# Nanobody substitutions against a LUD domain-containing protein

The target is a LUD domain-containing protein.

Target sequence: MENLKKVYEKHGFELICIPNKEEALRVAMSFVKPQMRIGFGGSTSVKEIGLYEYVTSRKDITLFNQYESGISMEENVERRRQGLLVDLYICSTNALSKNGELINADGSGNRVAAQMFGPKKVLIIAGKNKLVETIEDGFKRIREVAAPKNLERMNNVAKSMGKVPRYTLETIGQKFSYITGDEVGRTSIILVDEDLGF

Starting nanobody, numbered sequentially along the chain: QVQLVESGGGLVQAGGSLRLSCTASGYTDDISVMAWYRQAPGKERELVAAIDPAGATLYADSVKGRFTISRDNTKNTVSLQMDSLKPEDTAVYYCNALDHHPPPNAILEFWGQGTQVTVSS

Structure prediction before any mutation:
Amino acid sequence: MENLKKVYEKHGFELICIPNKEEALRVAMSFVKPQMRIGFGGSTSVKEIGLYEYVTSRKDITLFNQYESGISMEENVERRRQGLLVDLYICSTNALSKNGELINADGSGNRVAAQMFGPKKVLIIAGKNKLVETIEDGFKRIREVAAPKNLERMNNVAKSMGKVPRYTLETIGQKFSYITGDEVGRTSIILVDEDLGF
Amino acid sequence: QVQLVESGGGLVQAGGSLRLSCTASGYTDDISVMAWYRQAPGKERELVAAIDPAGATLYADSVKGRFTISRDNTKNTVSLQMDSLKPEDTAVYYCNALDHHPPPNAILEFWGQGTQVTVSS
Repeated sequence: MENLKKVYEKHGFELICIPNKEEALRVAMSFVKPQMRIGFGGSTSVKEIGLYEYVTSRKDITLFNQYESGISMEENVERRRQGLLVDLYICSTNALSKNGELINADGSGNRVAAQMFGPKKVLIIAGKNKLVETIEDGFKRIREVAAPKNLERMNNVAKSMGKVPRYTLETIGQKFSYITGDEVGRTSIILVDEDLGF
Repeated sequence: QVQLVESGGGLVQAGGSLRLSCTASGYTDDISVMAWYRQAPGKERELVAAIDPAGATLYADSVKGRFTISRDNTKNTVSLQMDSLKPEDTAVYYCNALDHHPPPNAILEFWGQGTQVTVSS
């Protein structure tokens, strides 16, 4: 783990290795400062460590939360757009390589865009299951694990709303990125020694 | 730098209560999250409770409903009220302070020296 932290540092990323979900939340809480504007990318991992509940309970920040119940589709899209110009963007990654690289596929594109540019600070929550050897293994993980599970999730959401599923394996994630570096201080990754998300 | 001094440990019978206190001194303007950890003999140190400057709390499952963490930002003091104590709670309890800064000092952690809590049956 110390070698992996140095690899990520050479690419301008802060890698923080944490043993469990409780410690991950404790560290993540220290990133949230009063008066911040905060955005989200969709993430089971962020919910699983309790960080979503934590930030939605804060009264001293401005949260652009597209997951709030009862908002229109138009407001949902607008909040995702506002999330590109925040002080702190909180998300996960589909894979992280042992060479200090982040690999992602996205549907609407707001999460991959925010990771690349816009937010002043990006905080990534990831479980050990996201760690891969190479960039190619990262895209393989997306194709074989993340995309199928996301498709299943979206089909279940559609059913719960009485709607026909609209996605296929080819259409569930059509906006890809891999990032091999960033300016020092912008991107921090909490890597948890537990499986998180998919 | 930050120095943390714990107090309030001791011997108590099962079912009893203790209150731990920890005062931070030094360069305290940058402290964000304060926490209590414990370490029983032969075991790894584990998080017990944490609290941020706004009062939001986090508890280990083993202590929920029995322990209450609180914080006085004006005195830079964090306290742990421990009720309904069990022999399993016997450990050295450590105060912890955590801050996240822009580089070069991304994560700073500070630890107290620890205070012994012994719960007899």

All structures and binding effects described here are computed predictions, not laboratory measurements.

## D30G/A56V/H100L/I107L

The starting design is the current lead. Its D30, in CDR1, has no steady target contact, and A56 in CDR2 rests on target Y54. In CDR3, H100 hydrogen-bonds to target E14 and lies against S30 and F31, while I107 touches target I16.

With D30G/A56V/H100L/I107L, the predicted association with the target seems to deteriorate, and the mutant is dropped. G30 makes no steady contact, V56 stays on target Y54, and L107 touches target I16 and V27 and forms a backbone hydrogen bond to E14. L100 retains only target F31. Binder L58 also loses target R26, and binder D99 loses its salt bridge to target K33. Removing the polar histidine is a plausible cause, but this mutant cannot separate the substitutions.

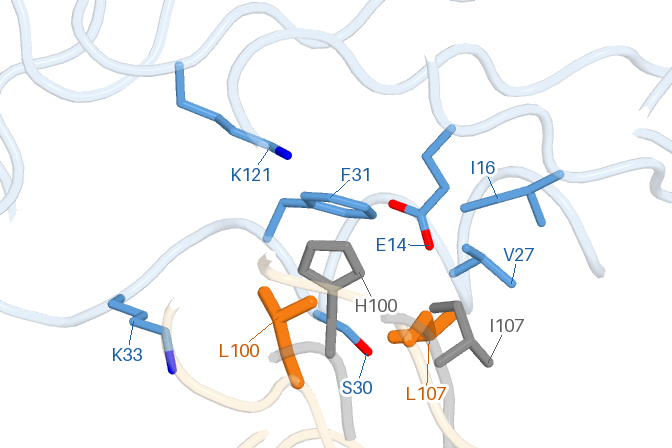
H100L and I107L near target E14, I16, S30 and F31, with old side chains in gray, new ones in orange and target residues in blue. Each close-up shows one of several predicted models, with close polar atoms joined by dashes; the discussion ignores those that don't recur across predictions.

## Y59R/N96H/L98F/D99G

Binder Y59, in CDR2, has no steady contact. In CDR3, N96 hydrogen-bonds to target R26, L98 sits against R26, V27 and S30 on the same target helix, and D99 pairs with target K33.

In silico, this variant's affinity falls far below that of the current lead. The complex has no reliable pose from which to read new contacts. Larger rings at binder 96 and 98 may crowd target R26, although any of the substitutions could contribute.

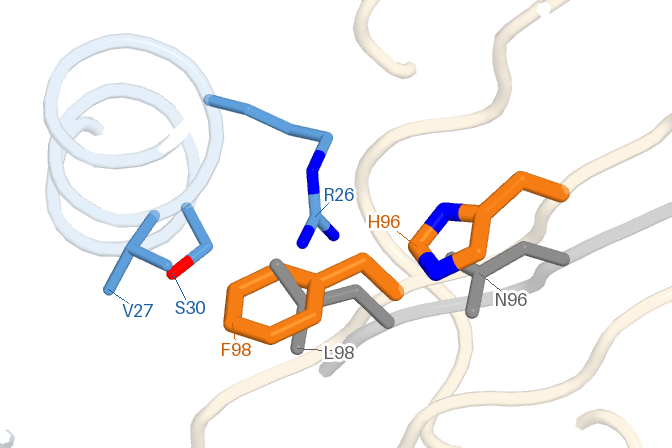
L98F and N96H beside target R26, V27 and S30.

## E109D

Binder E109, in CDR3, forms a salt bridge with target R26. Aspartate has the same charge on a shorter side chain.

The affinity prediction for E109D is essentially flat, so the lead is unchanged. D109 still pairs with target R26, suggesting that either acid can reach it. Binder I107 gains target F31, while the binder's L98 leaves target R26, D99 leaves K33, and H100 loses its bond to E14. These shifts have little net effect.

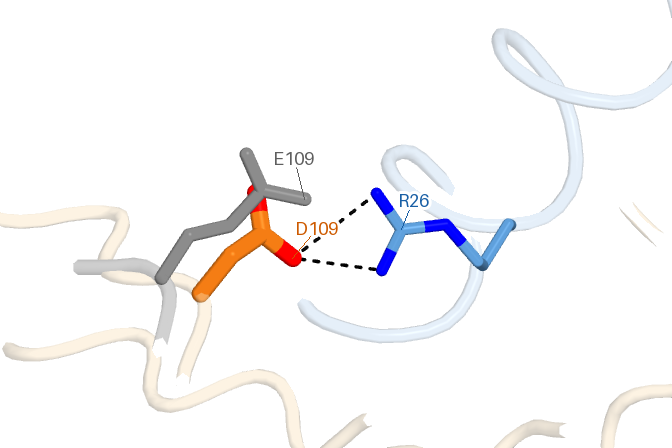
E109D beside target R26.

## H100E

Binder H100 hydrogen-bonds to target E14 and rests on S30 and F31 at the end of the helix. Glutamate replaces its ring with a flexible acidic group.

If H100E is introduced, binding is predicted to weaken sharply, and no dependable pose emerges. The likely problem is losing a ring that can both pack and donate a hydrogen bond. A negative charge near target E14 may add repulsion.

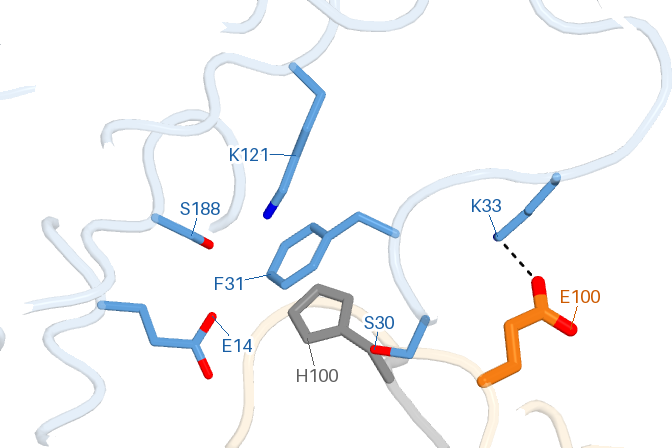
H100E among target E14, S30, F31, K33 and K121.

## H100G

Glycine removes the binder side chain that meets target E14, S30 and F31, and makes the CDR3 backbone more flexible.

Modelled binding deteriorates versus the current lead, though less severely than with glutamate. The binder's placement is again uncertain. Since glycine adds neither charge nor bulk, the histidine probably contributes something of its own.

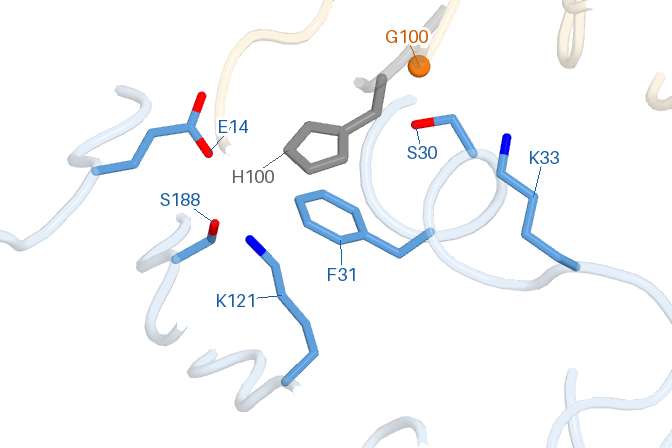
H100G among target E14, S30, F31, K33 and K121.

## L58F

Binder L58, in CDR2, lies against L25 and R26 of the target helix. Phenylalanine is also hydrophobic, but larger and flat.

The binder with L58F is expected to bind far less avidly than the current lead. No trustworthy pose is available, but a reasonable inference is that this spot suits a branched aliphatic side chain and has too little room for a ring.

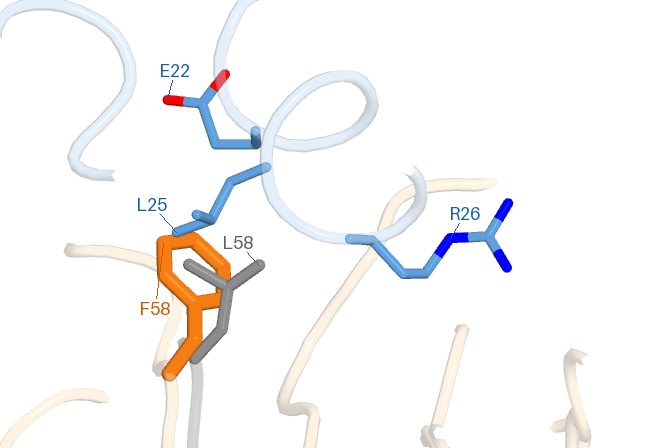
L58F beside target E22, L25 and R26.

## A56V/L98Y/H100M/P103T

Binder A56 touches target Y54, L98 covers target R26, V27 and S30, and H100 meets target E14, S30 and F31. Binder P103, in CDR3, makes no steady contact.

With these substitutions, the computed association seems to deteriorate greatly, leaving no well-defined complex. As in earlier mutants, an aromatic ring goes in at binder 98 and the histidine at 100 is removed. Either could be costly, and their effects cannot be separated here.

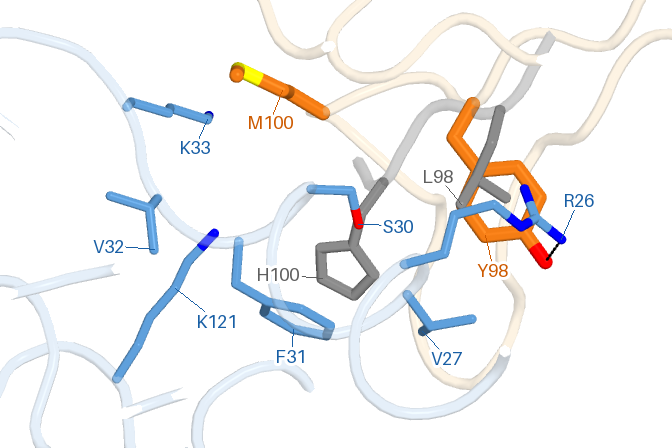
H100M and L98Y near target R26, V27, S30, F31 and K33.

## A106T

Binder A106, in CDR3, only grazes target E14. Threonine adds a branch and a hydroxyl group.

In silico, the A106T variant's affinity is on par with the current lead, and the substitution is not kept. T106 remains in marginal contact with target E14, which suggests that the extra atoms neither find a partner nor get in the way.

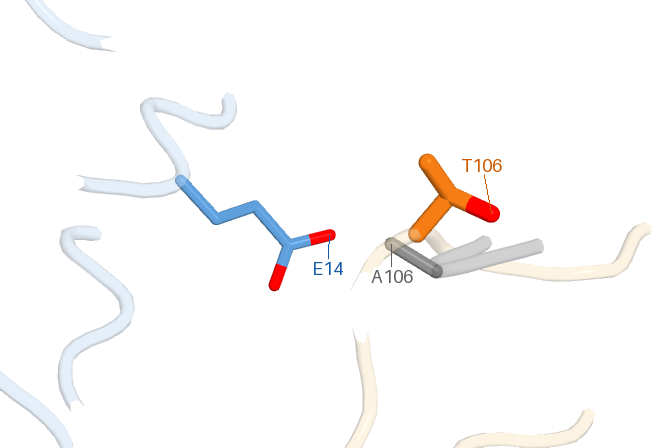
A106T beside target E14.

## D52F

Binder D52, in CDR2, rests against target M29 and Y54, hydrogen-bonds to that tyrosine and forms a salt bridge with target R58. Phenylalanine puts a nonpolar ring in its place.

Predicted affinity for D52F is down steeply, with no credible pose. Although target M29 and Y54 offer hydrophobic surface, phenylalanine cannot supply the hydrogen bond or the charge pair, and it may also be too large.

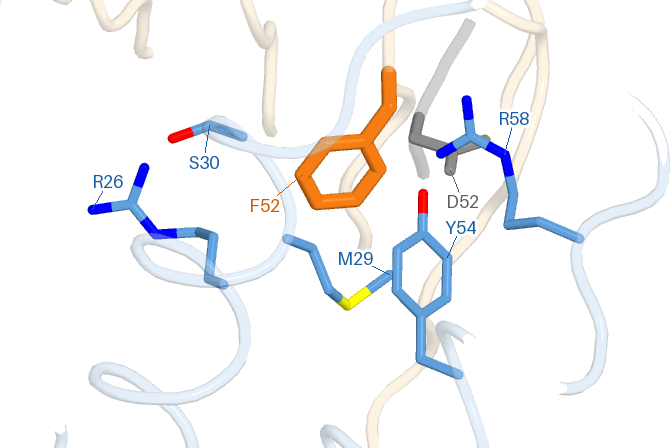
D52F among target R26, M29, S30, Y54 and R58.

## D52Y

Tyrosine at the same binder position offers a ring with a hydroxyl group to target M29, Y54 and R58.

If D52Y is introduced, binding is predicted to become much weaker, and the pose is unresolved. The hydroxyl is evidently no replacement for the carboxylate. It carries no charge and sits much farther from the backbone, so the site probably needs a short acid.

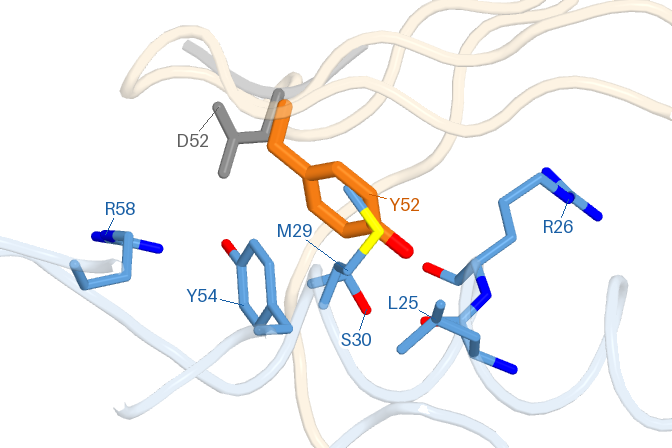
D52Y, laid onto the current lead's pose, near target M29, Y54 and R58.

## A35L/D52R/A54I/I107N

Binder A35, in CDR1, brushes target R26, and binder A54, in CDR2, brushes target R58. Binder D52 pairs with that same R58, and I107 touches target I16.

Computed binding drops far below the current lead, and the binder has no convincing placement. D52R puts a positive charge opposite an arginine, making it a natural suspect. Extra bulk at binder 35 or 54, or lost hydrophobic contact at 107, could also matter.

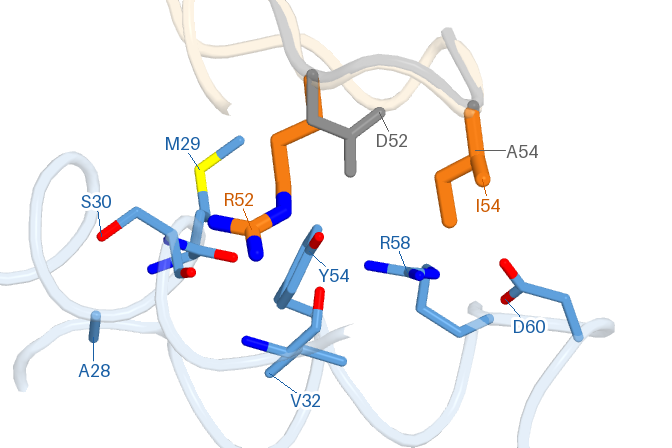
D52R and A54I, laid onto the current lead's pose, near target M29, Y54, R58 and D60.

## L98I

Binder L98 lies across target R26, V27 and S30. Isoleucine has the same size, with its branch closer to the backbone.

The binder with L98I is expected to bind about as avidly as the current lead, which stays in place. I98 touches the same target residues, suggesting that either isomer fits. Binder H100 switches its hydrogen bond from target E14 to S30, while binder I107 gains a backbone bond to target E14 and contact with F31. The salt bridge from binder D99 to target K33 disappears, again with no clear net cost.

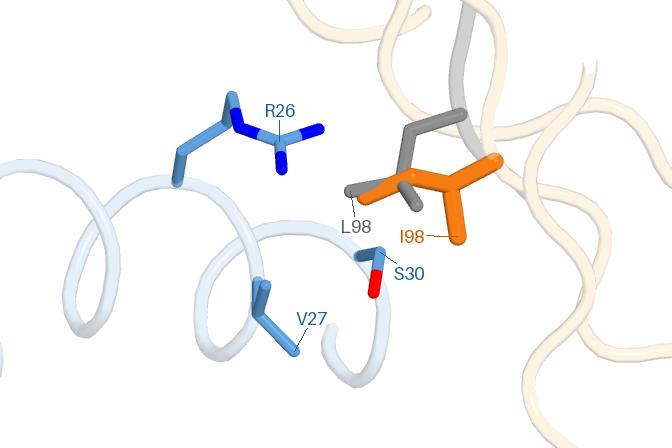
L98I against target R26, V27 and S30.

## S32Q/D52A/L98F/I107L

Binder S32, in CDR1, touches target S30. Binder D52 engages target M29, Y54 and R58, L98 sits on the target helix, and I107 touches target I16.

With this combination, the modelled association seems to deteriorate severely, and no reliable pose is found. Alanine at binder 52 removes the acid without adding bulk, which fits a need for the carboxylate. The ring at 98 and the longer side chain at 32 are competing explanations.

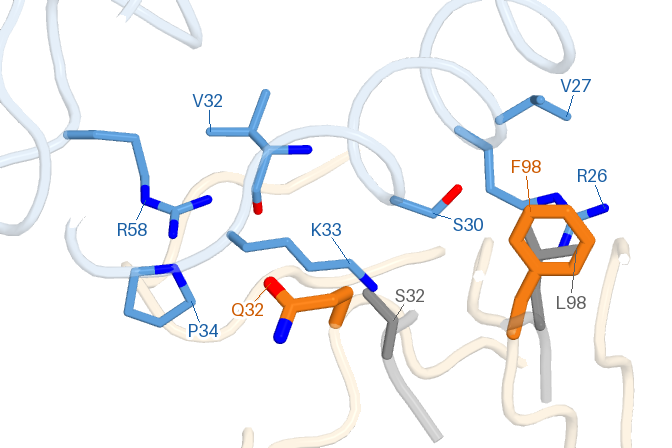
L98F and S32Q near target R26, V27, S30 and K33.

## A54V/A56N/D99S/P103S

In the binder's CDR2, A54 grazes target R58 and A56 rests on target Y54. In CDR3, D99 pairs with target K33 and P103 has no steady contact.

In silico, this variant's affinity improves over the current lead, and it becomes the new lead with all four substitutions. V54 now packs against target R58, N56 stays on target Y54, and neither serine makes a steady contact. Binder H100 trades target E14 for hydrogen bonds to the side chain and backbone of S30, while the backbone of binder I107 takes up E14.

Better packing by the valine and a resettled CDR3 may both help, but no single substitution can be credited. The salt bridge from binder 99 appears dispensable.

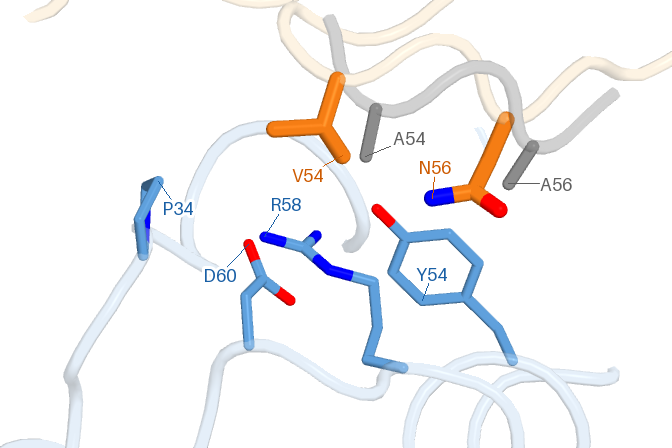
A56N and A54V near target Y54, R58 and D60.

## D29P

Binder D29, in CDR1, has no steady contact with the target. Proline removes its charge and restricts the backbone.

Predicted affinity for D29P is up, and the substitution is carried into the lead. P29 makes no steady contact either, so the contacts do not explain the gain. Proline may stiffen CDR1 in a shape suited to binding.

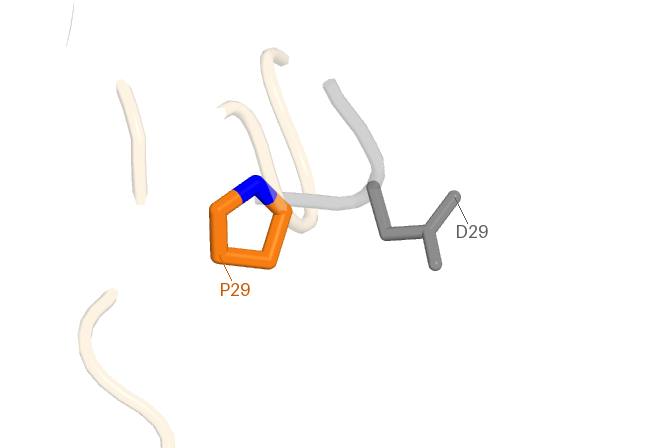
D29P, with no target residue close enough to be drawn.

## V33Y/L58Y/L98V/I107L

In the current lead, binder V33 of CDR1 touches target M29 and S30, L58 touches target L25, R26 and M29, and L98 touches target R26, V27 and S30. Binder I107 rests on target I16 and bonds to E14 through its backbone.

If these substitutions are introduced, binding is predicted to weaken greatly. The pose is uncertain, and the mutant is set aside. Tyrosines at binder 33 and 58 may crowd the helix, in keeping with L58F, while valine at 98 may leave a gap. Their individual effects are unknown.

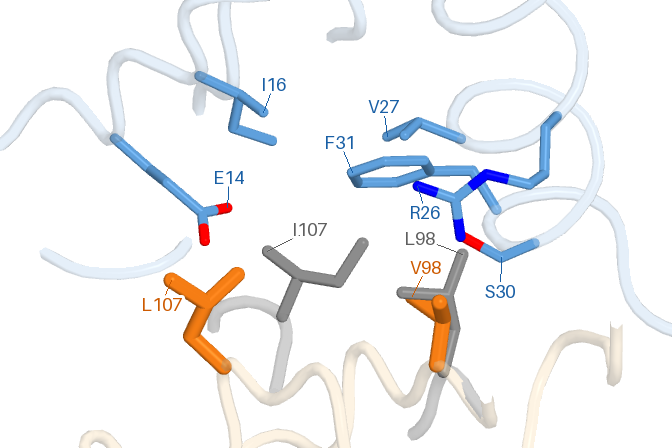
I107L and L98V, laid onto the current lead's pose, near target E14, I16, R26, V27 and S30.

## I107L

Here I107L is made alone, moving the branch of the binder side chain that touches I16 on a target strand.

Modelled binding improves over the current lead, and I107L is kept. L107 retains the contact with target I16 and the backbone bond to E14. Elsewhere, binder S32 gains a hydrogen bond to the backbone of target S30, and binder N105 gains one to target K121. Leucine may let the loops settle more favorably. The earlier mutants containing I107L probably suffered from their other substitutions.

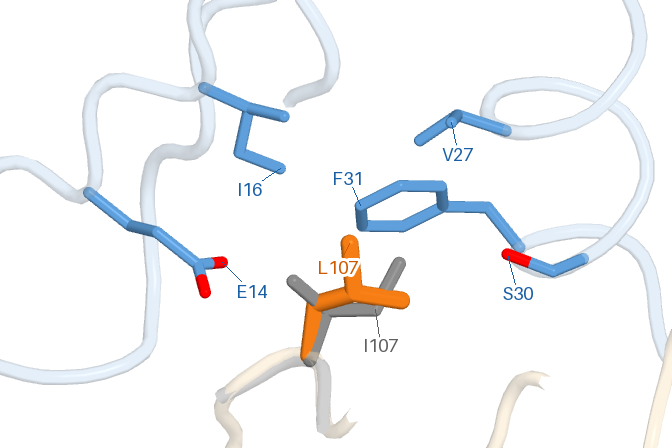
I107L near target E14, I16, V27 and F31.

## H100L

In the current lead, binder H100 hydrogen-bonds to the side chain and backbone of target S30 and lies against S30 and F31. Leucine offers similar bulk without polar atoms.

The binder with H100L is expected to bind far less avidly than the current lead, and the histidine stays. L100 touches target F31 and K33 but no longer bonds to S30. Binder N105 exchanges its hydrogen bond to target K121 for a backbone one and loses target G185. Hydrophobic contact alone appears insufficient at binder 100.

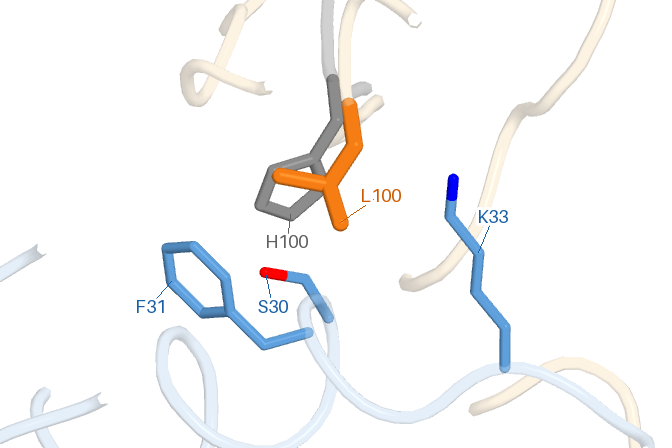
H100L beside target S30, F31 and K33.

## The resulting design

The best design carries D29P/A54V/A56N/D99S/P103S/I107L. It is predicted to bind far better than the starting nanobody, with a confidently modelled interface.

Final sequence: QVQLVESGGGLVQAGGSLRLSCTASGYTPDISVMAWYRQAPGKERELVAAIDPVGNTLYADSVKGRFTISRDNTKNTVSLQMDSLKPEDTAVYYCNALSHHPSPNALLEFWGQGTQVTVSS

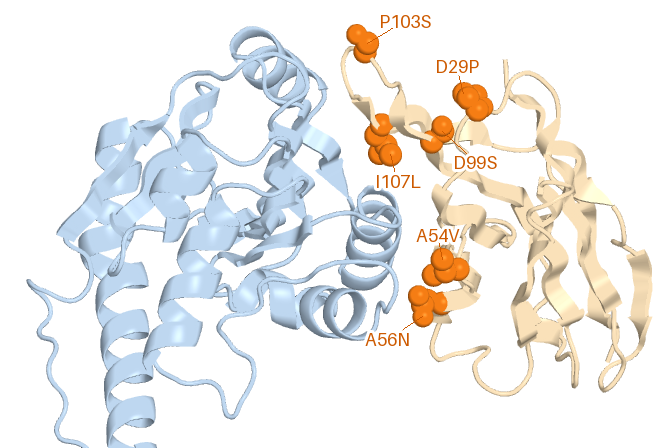
The whole final complex, with the target in pale blue, the binder in pale orange and side chains that differ from the start as orange spheres.

## What this target wants from a binder

The predictions favor a binder that wraps the target helix from E22 to F31. Target R26 is central, meeting hydrogen bonds from binder Y37 and N96, an acid at 109 (glutamate or aspartate), and packing from L47, A50, L58 and L98. Binder Y37 also bonds to target E23, and S32 and V33 cover the helix around M29 and S30.

On one side, the predictions favor aspartate at binder 52, facing target Y54 and R58, with V54 and N56 as acceptable neighbors. On the other, they favor histidine at binder 100, combining packing on target F31 with hydrogen bonding to S30, and leucine at 107, on target I16. Proline is favored at binder 29 despite making no steady contact. In the final model, binder D30 pairs with target K33, and P104 and N105 reach target V184, G185 and K121.

The predictions argue against replacing binder D52 or H100, and against an aromatic ring at 58. Leucine or isoleucine suits binder 98. Rings there also look unfavorable, although they appear only alongside other substitutions.